Designing a minibinder against Campylobacter aspartate carbamoyltransferase

The target is aspartate carbamoyltransferase from Campylobacter: MDILAEVASIINTTESEIYIDTIRATFYKKAITQKTHKKMELLNSIARKYGKKWQKLDKQTAKAVKIERRFEFRDYEIVNIYMLSDLPIFYATLKNAGNEPQKALFEVYGLRQYNKTPPPRELIAELLGVINNVSSLDLCFDKDSPFNLDPFCDEVISFENTKYLKNNDVLSRVYFYDKAKKNNLNLPIYRAEAVVSINPKSKDNPLPLKQRLNLQLPYALDEFKSILDKSTKEQGTSKPYKSKENKRELRA

The starting binder is: MEQAARWAEKQMGVDEDRSGDKEAIRRELRRLAQKAHDTGDFSELRAFLKKNGANDELVEVVFLMVRQ

Backbone model:
């Protein structure tokens, strides 16, 4: 399954300029089965196909990445981080908890940037095809002026240069920030982001990944659009930045 | 307290398929958030959030929610 195509298809059912910025997926690295061994061989083969290699980070660099990427797992569970050359793509191996198979976290991030070329779509798609999972997605929307958060009133929590909305039942995190200032860019870019957690396959949720995505993403997208509509309508003079590459193919 | 604990839980990924840890983390977040609210001492809550992967920014957002 082409996970990028599935997600893009769902997002593209709307006229909104919502893009994917980050994809996170857990997977089992040391499972005993031949499937798991073959996954690691395929991840290495894909890397070589694109002239890249997985490089283990030293402890200082790994610590910086953990802080920057706001790892969803407890810090003491992370053993090693492997970066894919100079690309914003990594996996982190996790410490076993008792008899559980060793887990890893895969992440590709920064897909909607203005000062960097994103990785080739085909590379990301091939990696995700081997991982065969999605744990969470970051959706983003950019505009050339600040968001109006007055409609949310006391649901807004400000910390430094970022404004957060309190929880809702659909989105794990919603926040707004001056992206141009955060990334030292020379044009006005204000970003809204929403984190969508994809319910894992379990006894209570037995559906395959494709069906779980089709059940959850439309609701998450509708909720994010509602938030965006409330935060942009009263300004009237702003337009969202457009990049069709991310919406159709996650790339410029 | 419930909102702050729930938000913190979502940021730490406790909704994933680690059901045993998930319940313990959920219970401890609720307890520590209530204790911080009642006593004004956030040190235990900070330590627990950092142990579970929160960076300083997320910790401060949780604290702001608890103080409401």
């Amino acid at each position: 399954m082409d996970i990028l195509a599935e997600v893009a298809s769902i997002i593209n059912t709307t006229e909104s300029e919502i893009y994917i910025d980050t994809i996170r997926a857990t997977f089992y690295k040391k499972a005993i089965t031949q499937k798991t061994h073959k996954k690691m061989e395929l991840l290495n083969s894909i890397a070589r196909k694109y002239g890249k290699k997985w490089q283990k980070l030293d402890k200082q660099t790994a610590k910086a990445v953990k802080i920057e990427r706001r790892f969803e797992f407890r810090d003491y569970e992370i053993v090693n981080i492997y970066m894919l050359s100079d690309l914003p793509i990594f996996y982190a191996t996790l410490k076993n908890a008792g008899n559980e198979p060793q887990k890893a976290l895969f992440e590709v991030y920064g897909l909607r940037q203005y000062n960097k070329t994103p990785p080739p779509r085909e590379l990301i798609a091939e990696l995700l095809g081997v991982i065969n999972n999605v744990s969470s997605l970051d959706l983003c929307f950019d505009k050339d002026s600040p968001f109006n958060l007055d409609p949310f009133c006391d649901e807004v929590i400000s910390f430094e240069n970022t404004k957060y909305l309190k929880n809702n039942d659909v989105l794990s995190r919603v926040y707004f920030y001056d992206k141009a200032k955060k990334n030292n860019l020379n044009l006005p870019i204000y970003r809204a982001e929403a984190v969508v957690s994809i319910n894992p396959k379990s006894k209570d949720n037995p559906l395959p990944l494709k069906q779980r995505l089709n059940l959850q993403l439309p609701y998450a997208l509708d909720e994010f659009k509602s938030i965006l509509d409330k935060s942009t309508k009263e300004q009237g003079t702003s337009k969202p930045y457009k990049s069709k590459e991310n919406k159709r193919e996650l790339r410029a | 307290m419930e909102q702050a604990a729930r938000w913190a839980e979502k940021q730490m990924g406790v909704d994933e398929d680690r059901s045993g840890d998930k319940e313990a983390i959920r219970r401890e977040l609720r307890r520590l958030a209530q204790k911080a609210h009642d006593t004004g001492d956030f040190s235990e809550l900070r330590a627990f959030l950092k142990k579970n992967g929160a960076n300083d920014e997320l910790v401060e957002v949780v604290f702001l929610m608890v103080r409401q």

All structures and outcomes here are computed predictions, with no measurements behind them.

1. Does Leu64Trp, in helix 4 of the starting binder, improve or worsen binding? Result: It worsens predicted binding. Leu64 rests against the target's Ile157, a natural pairing of two aliphatic side chains. With tryptophan, the binder cannot be placed reliably on the target, perhaps because the double ring is too bulky for this spot. The starting design remains the running best.

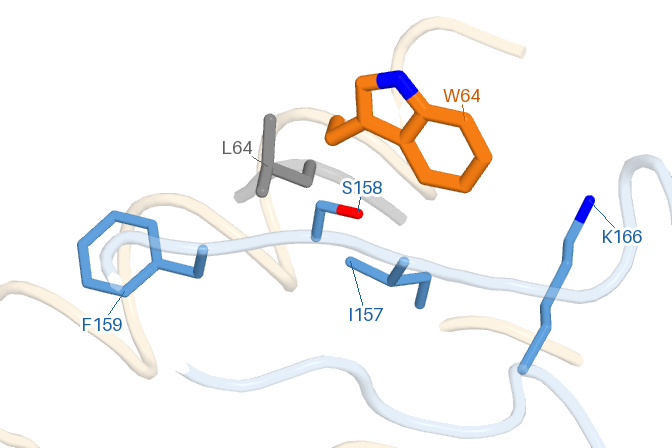
Leu64Trp, with the old side chain gray, the new one orange, and target residues Ile157, Ser158, Phe159 and Lys166 blue. Here and below, any dashes link polar atoms that lie close in one sampled model; the description keeps to bonds found in a majority of the models.

2. What does Arg18Leu+Glu60Arg do to affinity for the target? Result: It reduces the computed affinity. The binder's loop residue Arg18 sits near the target's Lys103, another positive charge, while Glu60 in helix 4 lies against the target's Phe159. Removing a repulsion sounds helpful, but the variant has no dependable binding position, and neither replacement can be blamed alone. Both are dropped.

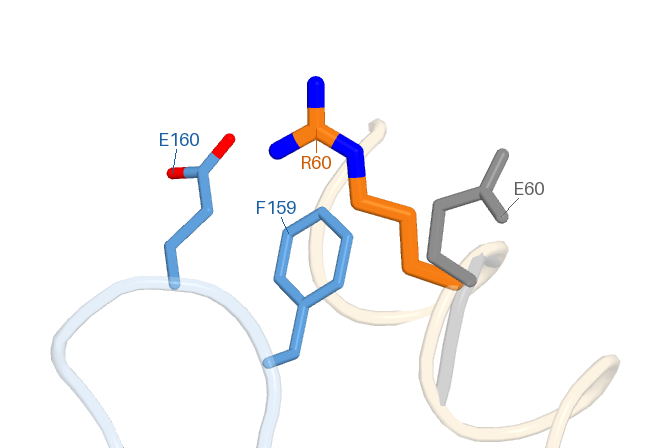
Glu60Arg, overlaid on the earlier pose, with target residues Phe159 and Glu160.

3. What is Trp7Arg+Glu16Arg likely to do to binding? Result: It is expected to diminish it. Trp7 in binder helix 1 leans on the target's Tyr164 and Asn167, whereas the binder's loop residue Glu16 only grazes the target's Lys103, Ser135 and Pro200. No convincing complex emerges for the variant. Losing the aromatic surface and adding positive charge near Lys103 are both plausible causes. Neither replacement is kept.

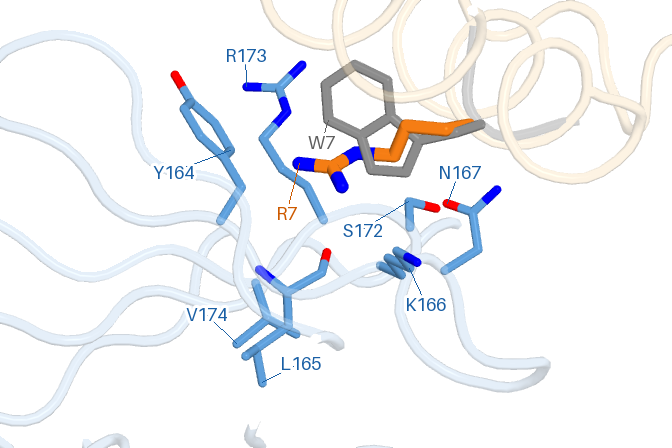
Trp7Arg, overlaid on the earlier pose, near target residues Tyr164, Asn167 and Arg173.

4. Does Leu64Phe do anything to binding at all? Result: Yes, it weakens modelled binding. Leucine's contact with the target's Ile157 again gives way to an uncertain pose. Two aromatic residues have now fared poorly here, suggesting that size or shape matters more than extra hydrophobic surface. Leu64 stays.

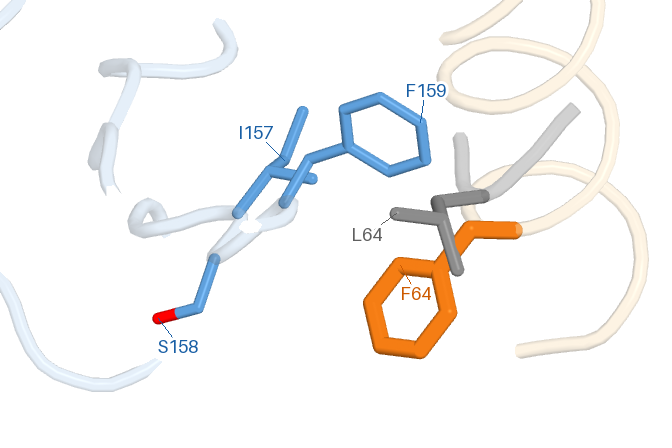
Leu64Phe with target residues Ile157, Ser158 and Phe159.

5. True or false: Gln68Lys makes the design a weaker binder? Result: False; predicted binding barely shifts. Gln68, the binder's last residue, hydrogen-bonds to the target's Lys166, while lysine finds no lasting partner. Elsewhere, the binder's Asp15 gains a salt bridge to the target's Lys103. The terminal bond may be worth little, or the new bridge may offset its loss. The running best is unchanged.

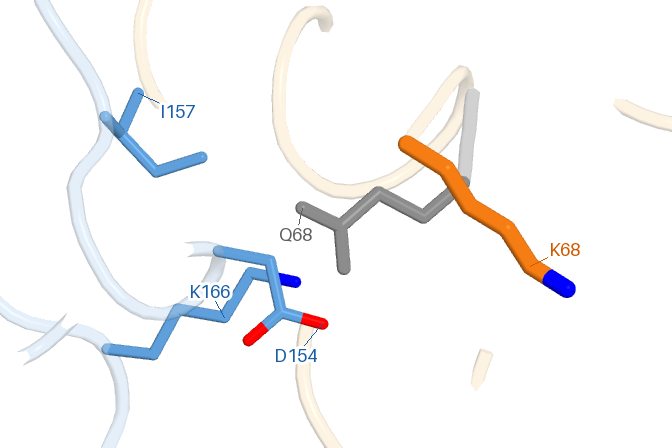
Gln68Lys with target residues Asp154, Ile157 and Lys166.

6. Which direction does affinity move with Trp7Thr+Asn55Tyr? Result: Downward, by prediction. Beforehand, the binder's Trp7 meets the target's Tyr164 and Asn167, and its loop residue Asn55 touches the target's Arg70. Afterwards, the pose is too uncertain to interpret. Both steps that remove Trp7 lose ground, hinting that its broad ring matters, though each includes a second replacement. The pair is discarded.

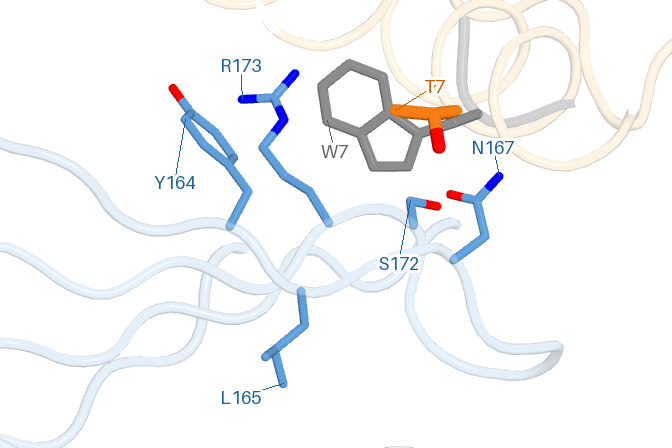
Trp7Thr, overlaid on the earlier pose, near target residues Tyr164, Asn167 and Ser172.

7. Does Asp15Tyr improve or worsen binding? Result: It greatly improves predicted binding. Asp15, in the loop after binder helix 1, hardly reaches the target's Pro200. Tyrosine settles against the target's Arg24 and Phe73, partners that suit an aromatic ring. The binder's neighbouring Val14 also gains a backbone hydrogen bond to the target's Ser136 and a contact with its Val195, so the ring seems to anchor this whole stretch. This variant becomes the running best.

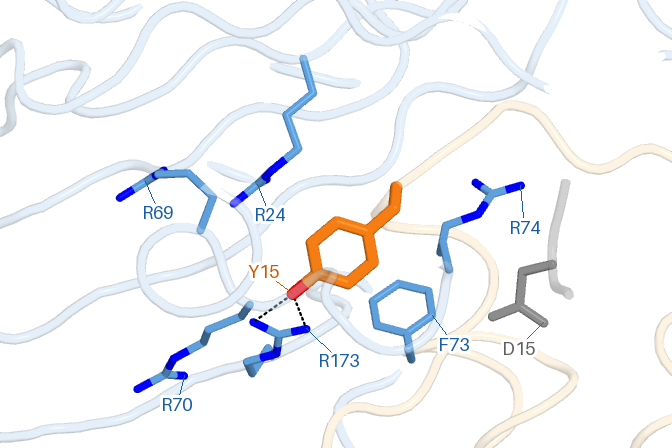
Asp15Tyr, with the old binder overlaid on the new pose, near target residues Arg24, Arg70, Phe73 and Arg173.

8. What does Asn55Asp do to affinity for the target? Result: It raises the computed affinity. The binder's Asn55 already lies against the target's Arg70, and aspartate turns that contact into a salt bridge. The gain probably comes from adding a complementary charge with almost no change in shape. Asp55 joins Tyr15 in the running best.

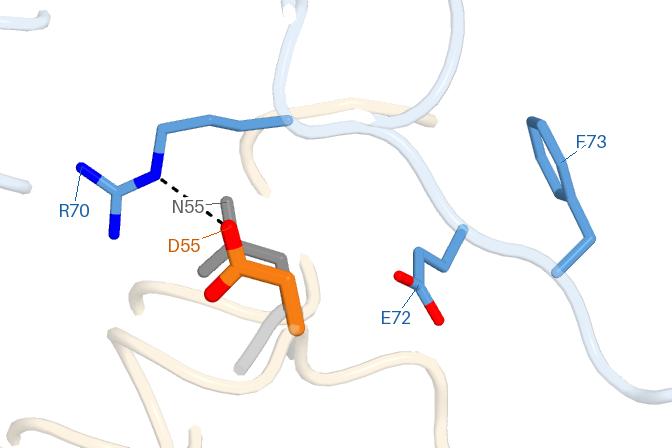
Asn55Asp with target residues Arg70, Glu72 and Phe73.

9. What is Gln3Glu+Ala54Leu likely to do to binding? Result: It is expected to enhance it. Position 3 in binder helix 1 keeps its backbone hydrogen bond to the target's Asn167, and loop position 54 merely goes from brushing the target's Glu72 to brushing its Phe73. New contacts appear elsewhere: the binder's Asp17 makes a backbone hydrogen bond to the target's Thr26, and the binder's Leu58 meets the target's Tyr164. The benefit may be indirect, and neither replacement can claim it alone. Both enter the running best.

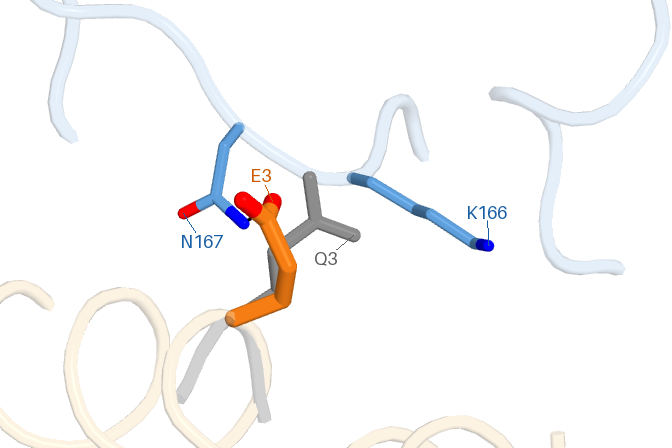
Gln3Glu with target residues Lys166 and Asn167.

10. Does Glu57Trp do anything to binding at all? Result: Yes, it sharply weakens modelled binding. Glu57 in binder helix 4 lies on the target's Phe159 and Tyr164 and hydrogen-bonds to the latter, though it is close to the target's like-charged Glu160. Tryptophan keeps those aromatic contacts and the bond and reaches the target's Arg70, while the binder's Val61 and Leu64 gain contact with Phe159. However, the binder's Glu3, Arg6 and Trp7 all lose their hold on the target's Asn167. Bulk on helix 4 apparently buys local contact at the expense of helix 1. Glu57 stays.

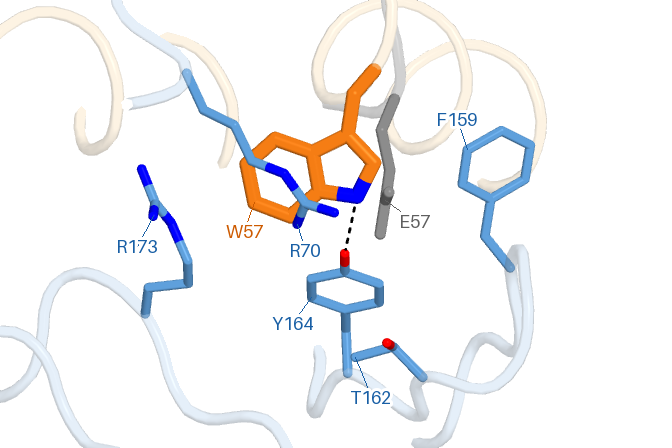
Glu57Trp near target residues Arg70, Phe159 and Tyr164.

11. True or false: Gly13Ala+Leu64Ala makes the design a weaker binder? Result: False; predicted binding is about the same. Position 13 in binder helix 1 skims the target's Ser197 either way, and Ala64 still touches the target's Ile157. The binder's Lys10 gains a hydrogen bond to the backbone of the target's Asp169, and the binder's Glu57 is no longer close to the target's Glu160. Position 64 seems to tolerate shrinking better than enlargement, although the replacements could offset each other. Neither is adopted.

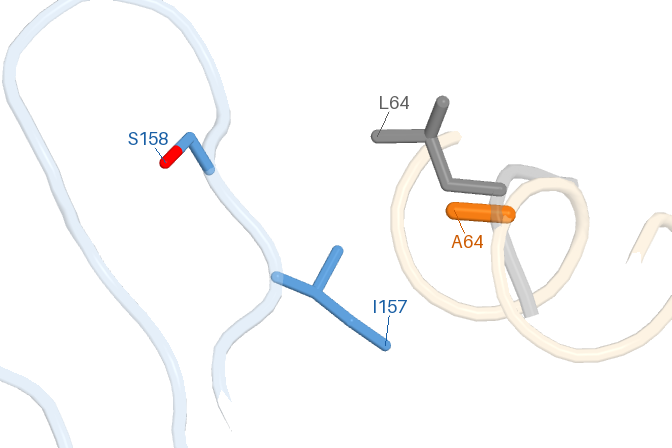
Leu64Ala with target residues Ile157 and Ser158.

12. Which direction does affinity move with Lys51Arg? Result: Nowhere much; the computed affinity stays put. Lys51 in binder helix 3 has only a glancing contact with the target's Tyr76. Arg51 forms a hydrogen bond with the target's Asp75, but it joins the two backbones and makes no direct use of the new side chain. The running best keeps lysine.

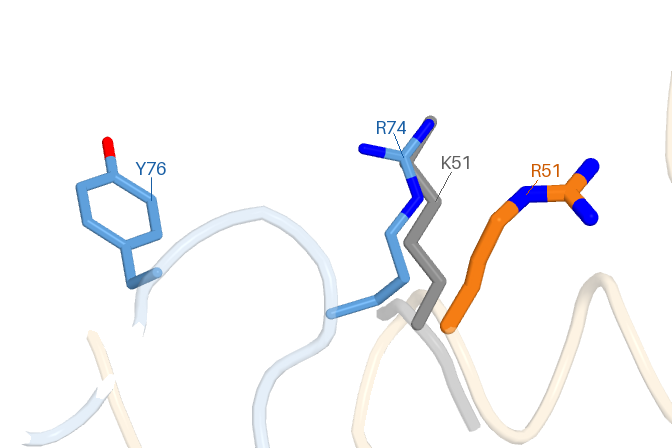
Lys51Arg with target residues Arg74 and Tyr76.

13. Does Lys51Leu improve or worsen binding? Result: Neither; it is predicted to be neutral. Leucine, like lysine, scarcely meets the target's Tyr76, and the only added contact is between the binder's Arg6 and the target's Asp169. Since charged and hydrophobic residues fare alike, position 51 appears peripheral. The replacement is not kept.

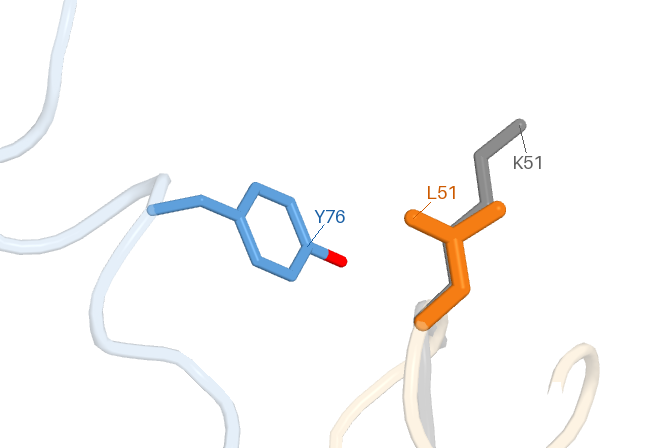
Lys51Leu with target residue Tyr76.

14. What does Val61Met do to affinity for the target? Result: It greatly reduces the modelled affinity. In the running best, Val61 of helix 4 nestles against the target's Ile157 and Tyr164. With methionine, no trustworthy pose is found. Both residues are hydrophobic, so the site probably needs valine's short, branched shape. Val61 stays.

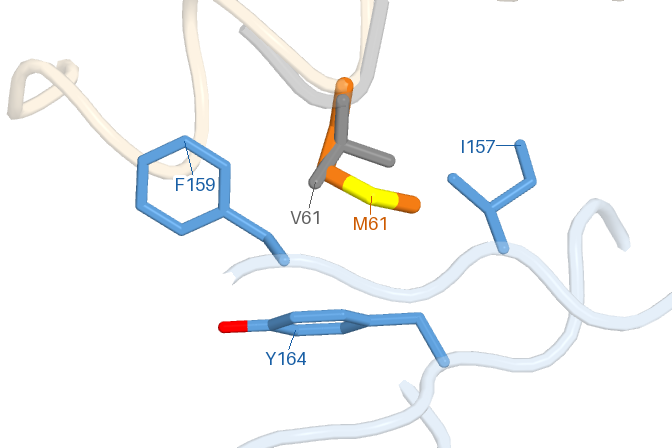
Val61Met with target residues Ile157, Phe159 and Tyr164.

15. What is Ala33Leu likely to do to binding? Result: It is expected to diminish it severely. Neither residue at this position in binder helix 2 has a lasting target contact, yet the binder moves. Its Arg6 loses contact with the target's Asn167 and a salt bridge to Asp169, and its Val14 loses the backbone bond to the target's Ser136. A new salt bridge from the binder's Arg18 to the target's Asp204 does not compensate. The larger side chain may disturb how the binder's own helices fit together. Ala33 stays.

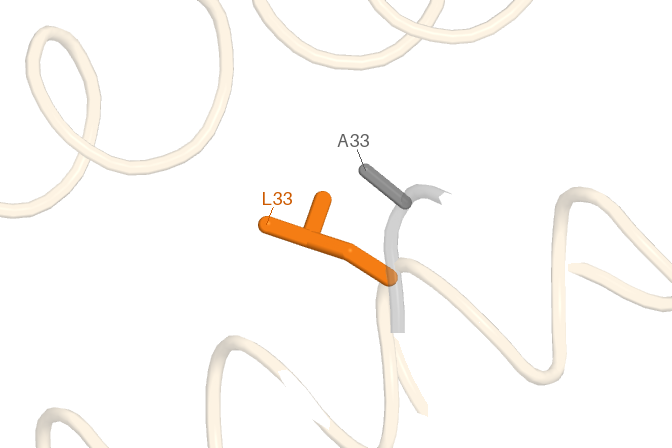
Ala33Leu, with no target residue near enough to be drawn.

16. Does Val14Ile do anything to binding at all? Result: Yes, it weakens predicted binding. Val14, at the end of binder helix 1, touches the target's Arg24 and Val195 and has a backbone bond to its Ser136. Isoleucine holds none of these, and the pose changes. The binder's Arg6 loses the target's Asn167 and Asp169, and its Tyr15 leaves the target's Arg24, although its Leu64 gains the target's Phe159. One extra carbon seems too much for a snug site. Val14 stays.

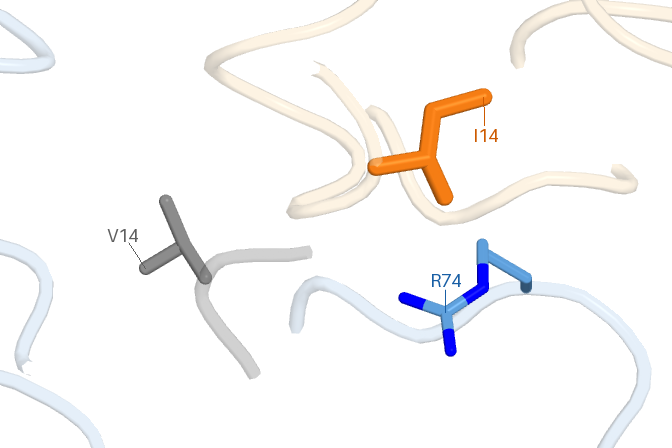
Val14Ile, with the old binder overlaid on the new pose, and target residue Arg74.

17. True or false: Asp55Trp makes the design a weaker binder? Result: True; it is predicted to be far weaker. The binder's Asp55 sits against the target's Arg70 and forms a salt bridge with it, whereas the tryptophan variant cannot be positioned with confidence. Lost charge and added bulk may both contribute, which would also fit step 6, where tyrosine was one of two replacements. Asp55 stays.

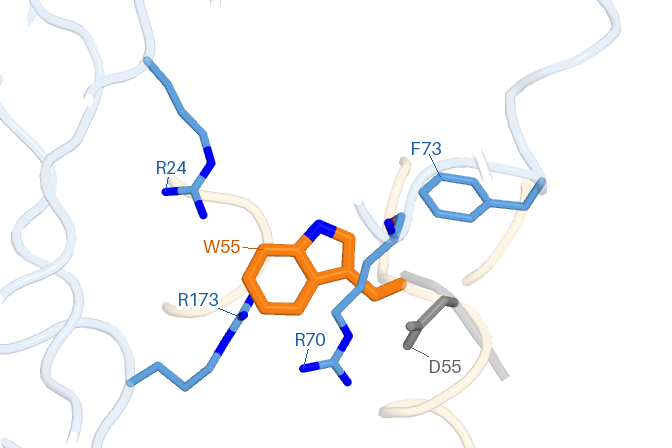
Asp55Trp, overlaid on the earlier pose, with target residues Arg24, Arg70, Phe73 and Arg173.

The best design overall comes from step 9 and carries Gln3Glu+Asp15Tyr+Ala54Leu+Asn55Asp. It has a confidently modelled interface and is predicted to bind far better than the start. Its sequence is: MEEAARWAEKQMGVYEDRSGDKEAIRRELRRLAQKAHDTGDFSELRAFLKKNGLDDELVEVVFLMVRQ

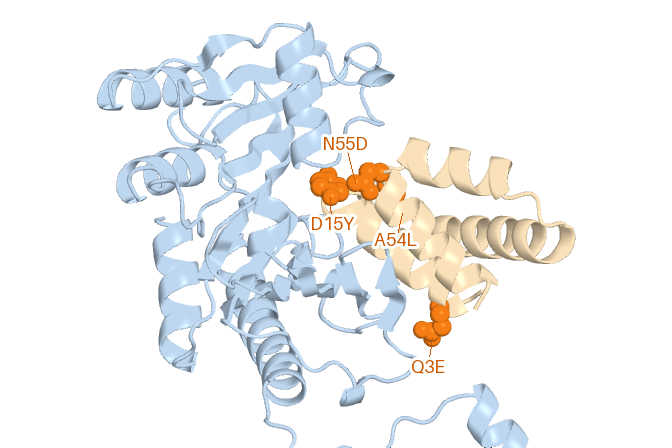
The final complex, with the target pale blue, the binder pale orange and the side chains that differ from the start as orange spheres.

The predictions favor a binder that engages this target through helix 1, the following loop, and helix 4 with the loop before it. The clearest preferences are for residues that complement target arginines. Tyrosine at binder position 15 ends up against the target's Arg24 and Arg70 and hydrogen-bonded to its Arg173, while a small acid at 55 pairs with Arg70. Beside Tyr15, the binder's Glu16 forms salt bridges with the target's Arg74 and Lys103, and its Asp17 hydrogen-bonds to the target's Thr26, Asn133 and Ser135.

In helix 1, the favored design keeps valine at 14 and, on less direct evidence, tryptophan at 7, with Glu3, Arg6, Lys10 and Gln11 making polar contacts along the target's Asn167 to Arg173. Helix 4 covers the target's Ile157, Phe159 and Tyr164, and does best with glutamate at 57, compact valine at 61 and a modest aliphatic residue at 64, alongside Leu58 and Met65. Binder positions 51 and 68 appear tolerant. The predictions argue against added bulk at 14, 55, 57, 61 and 64, or at 33 away from the interface, and against gaining local contacts at the cost of helix 1's hold on the target.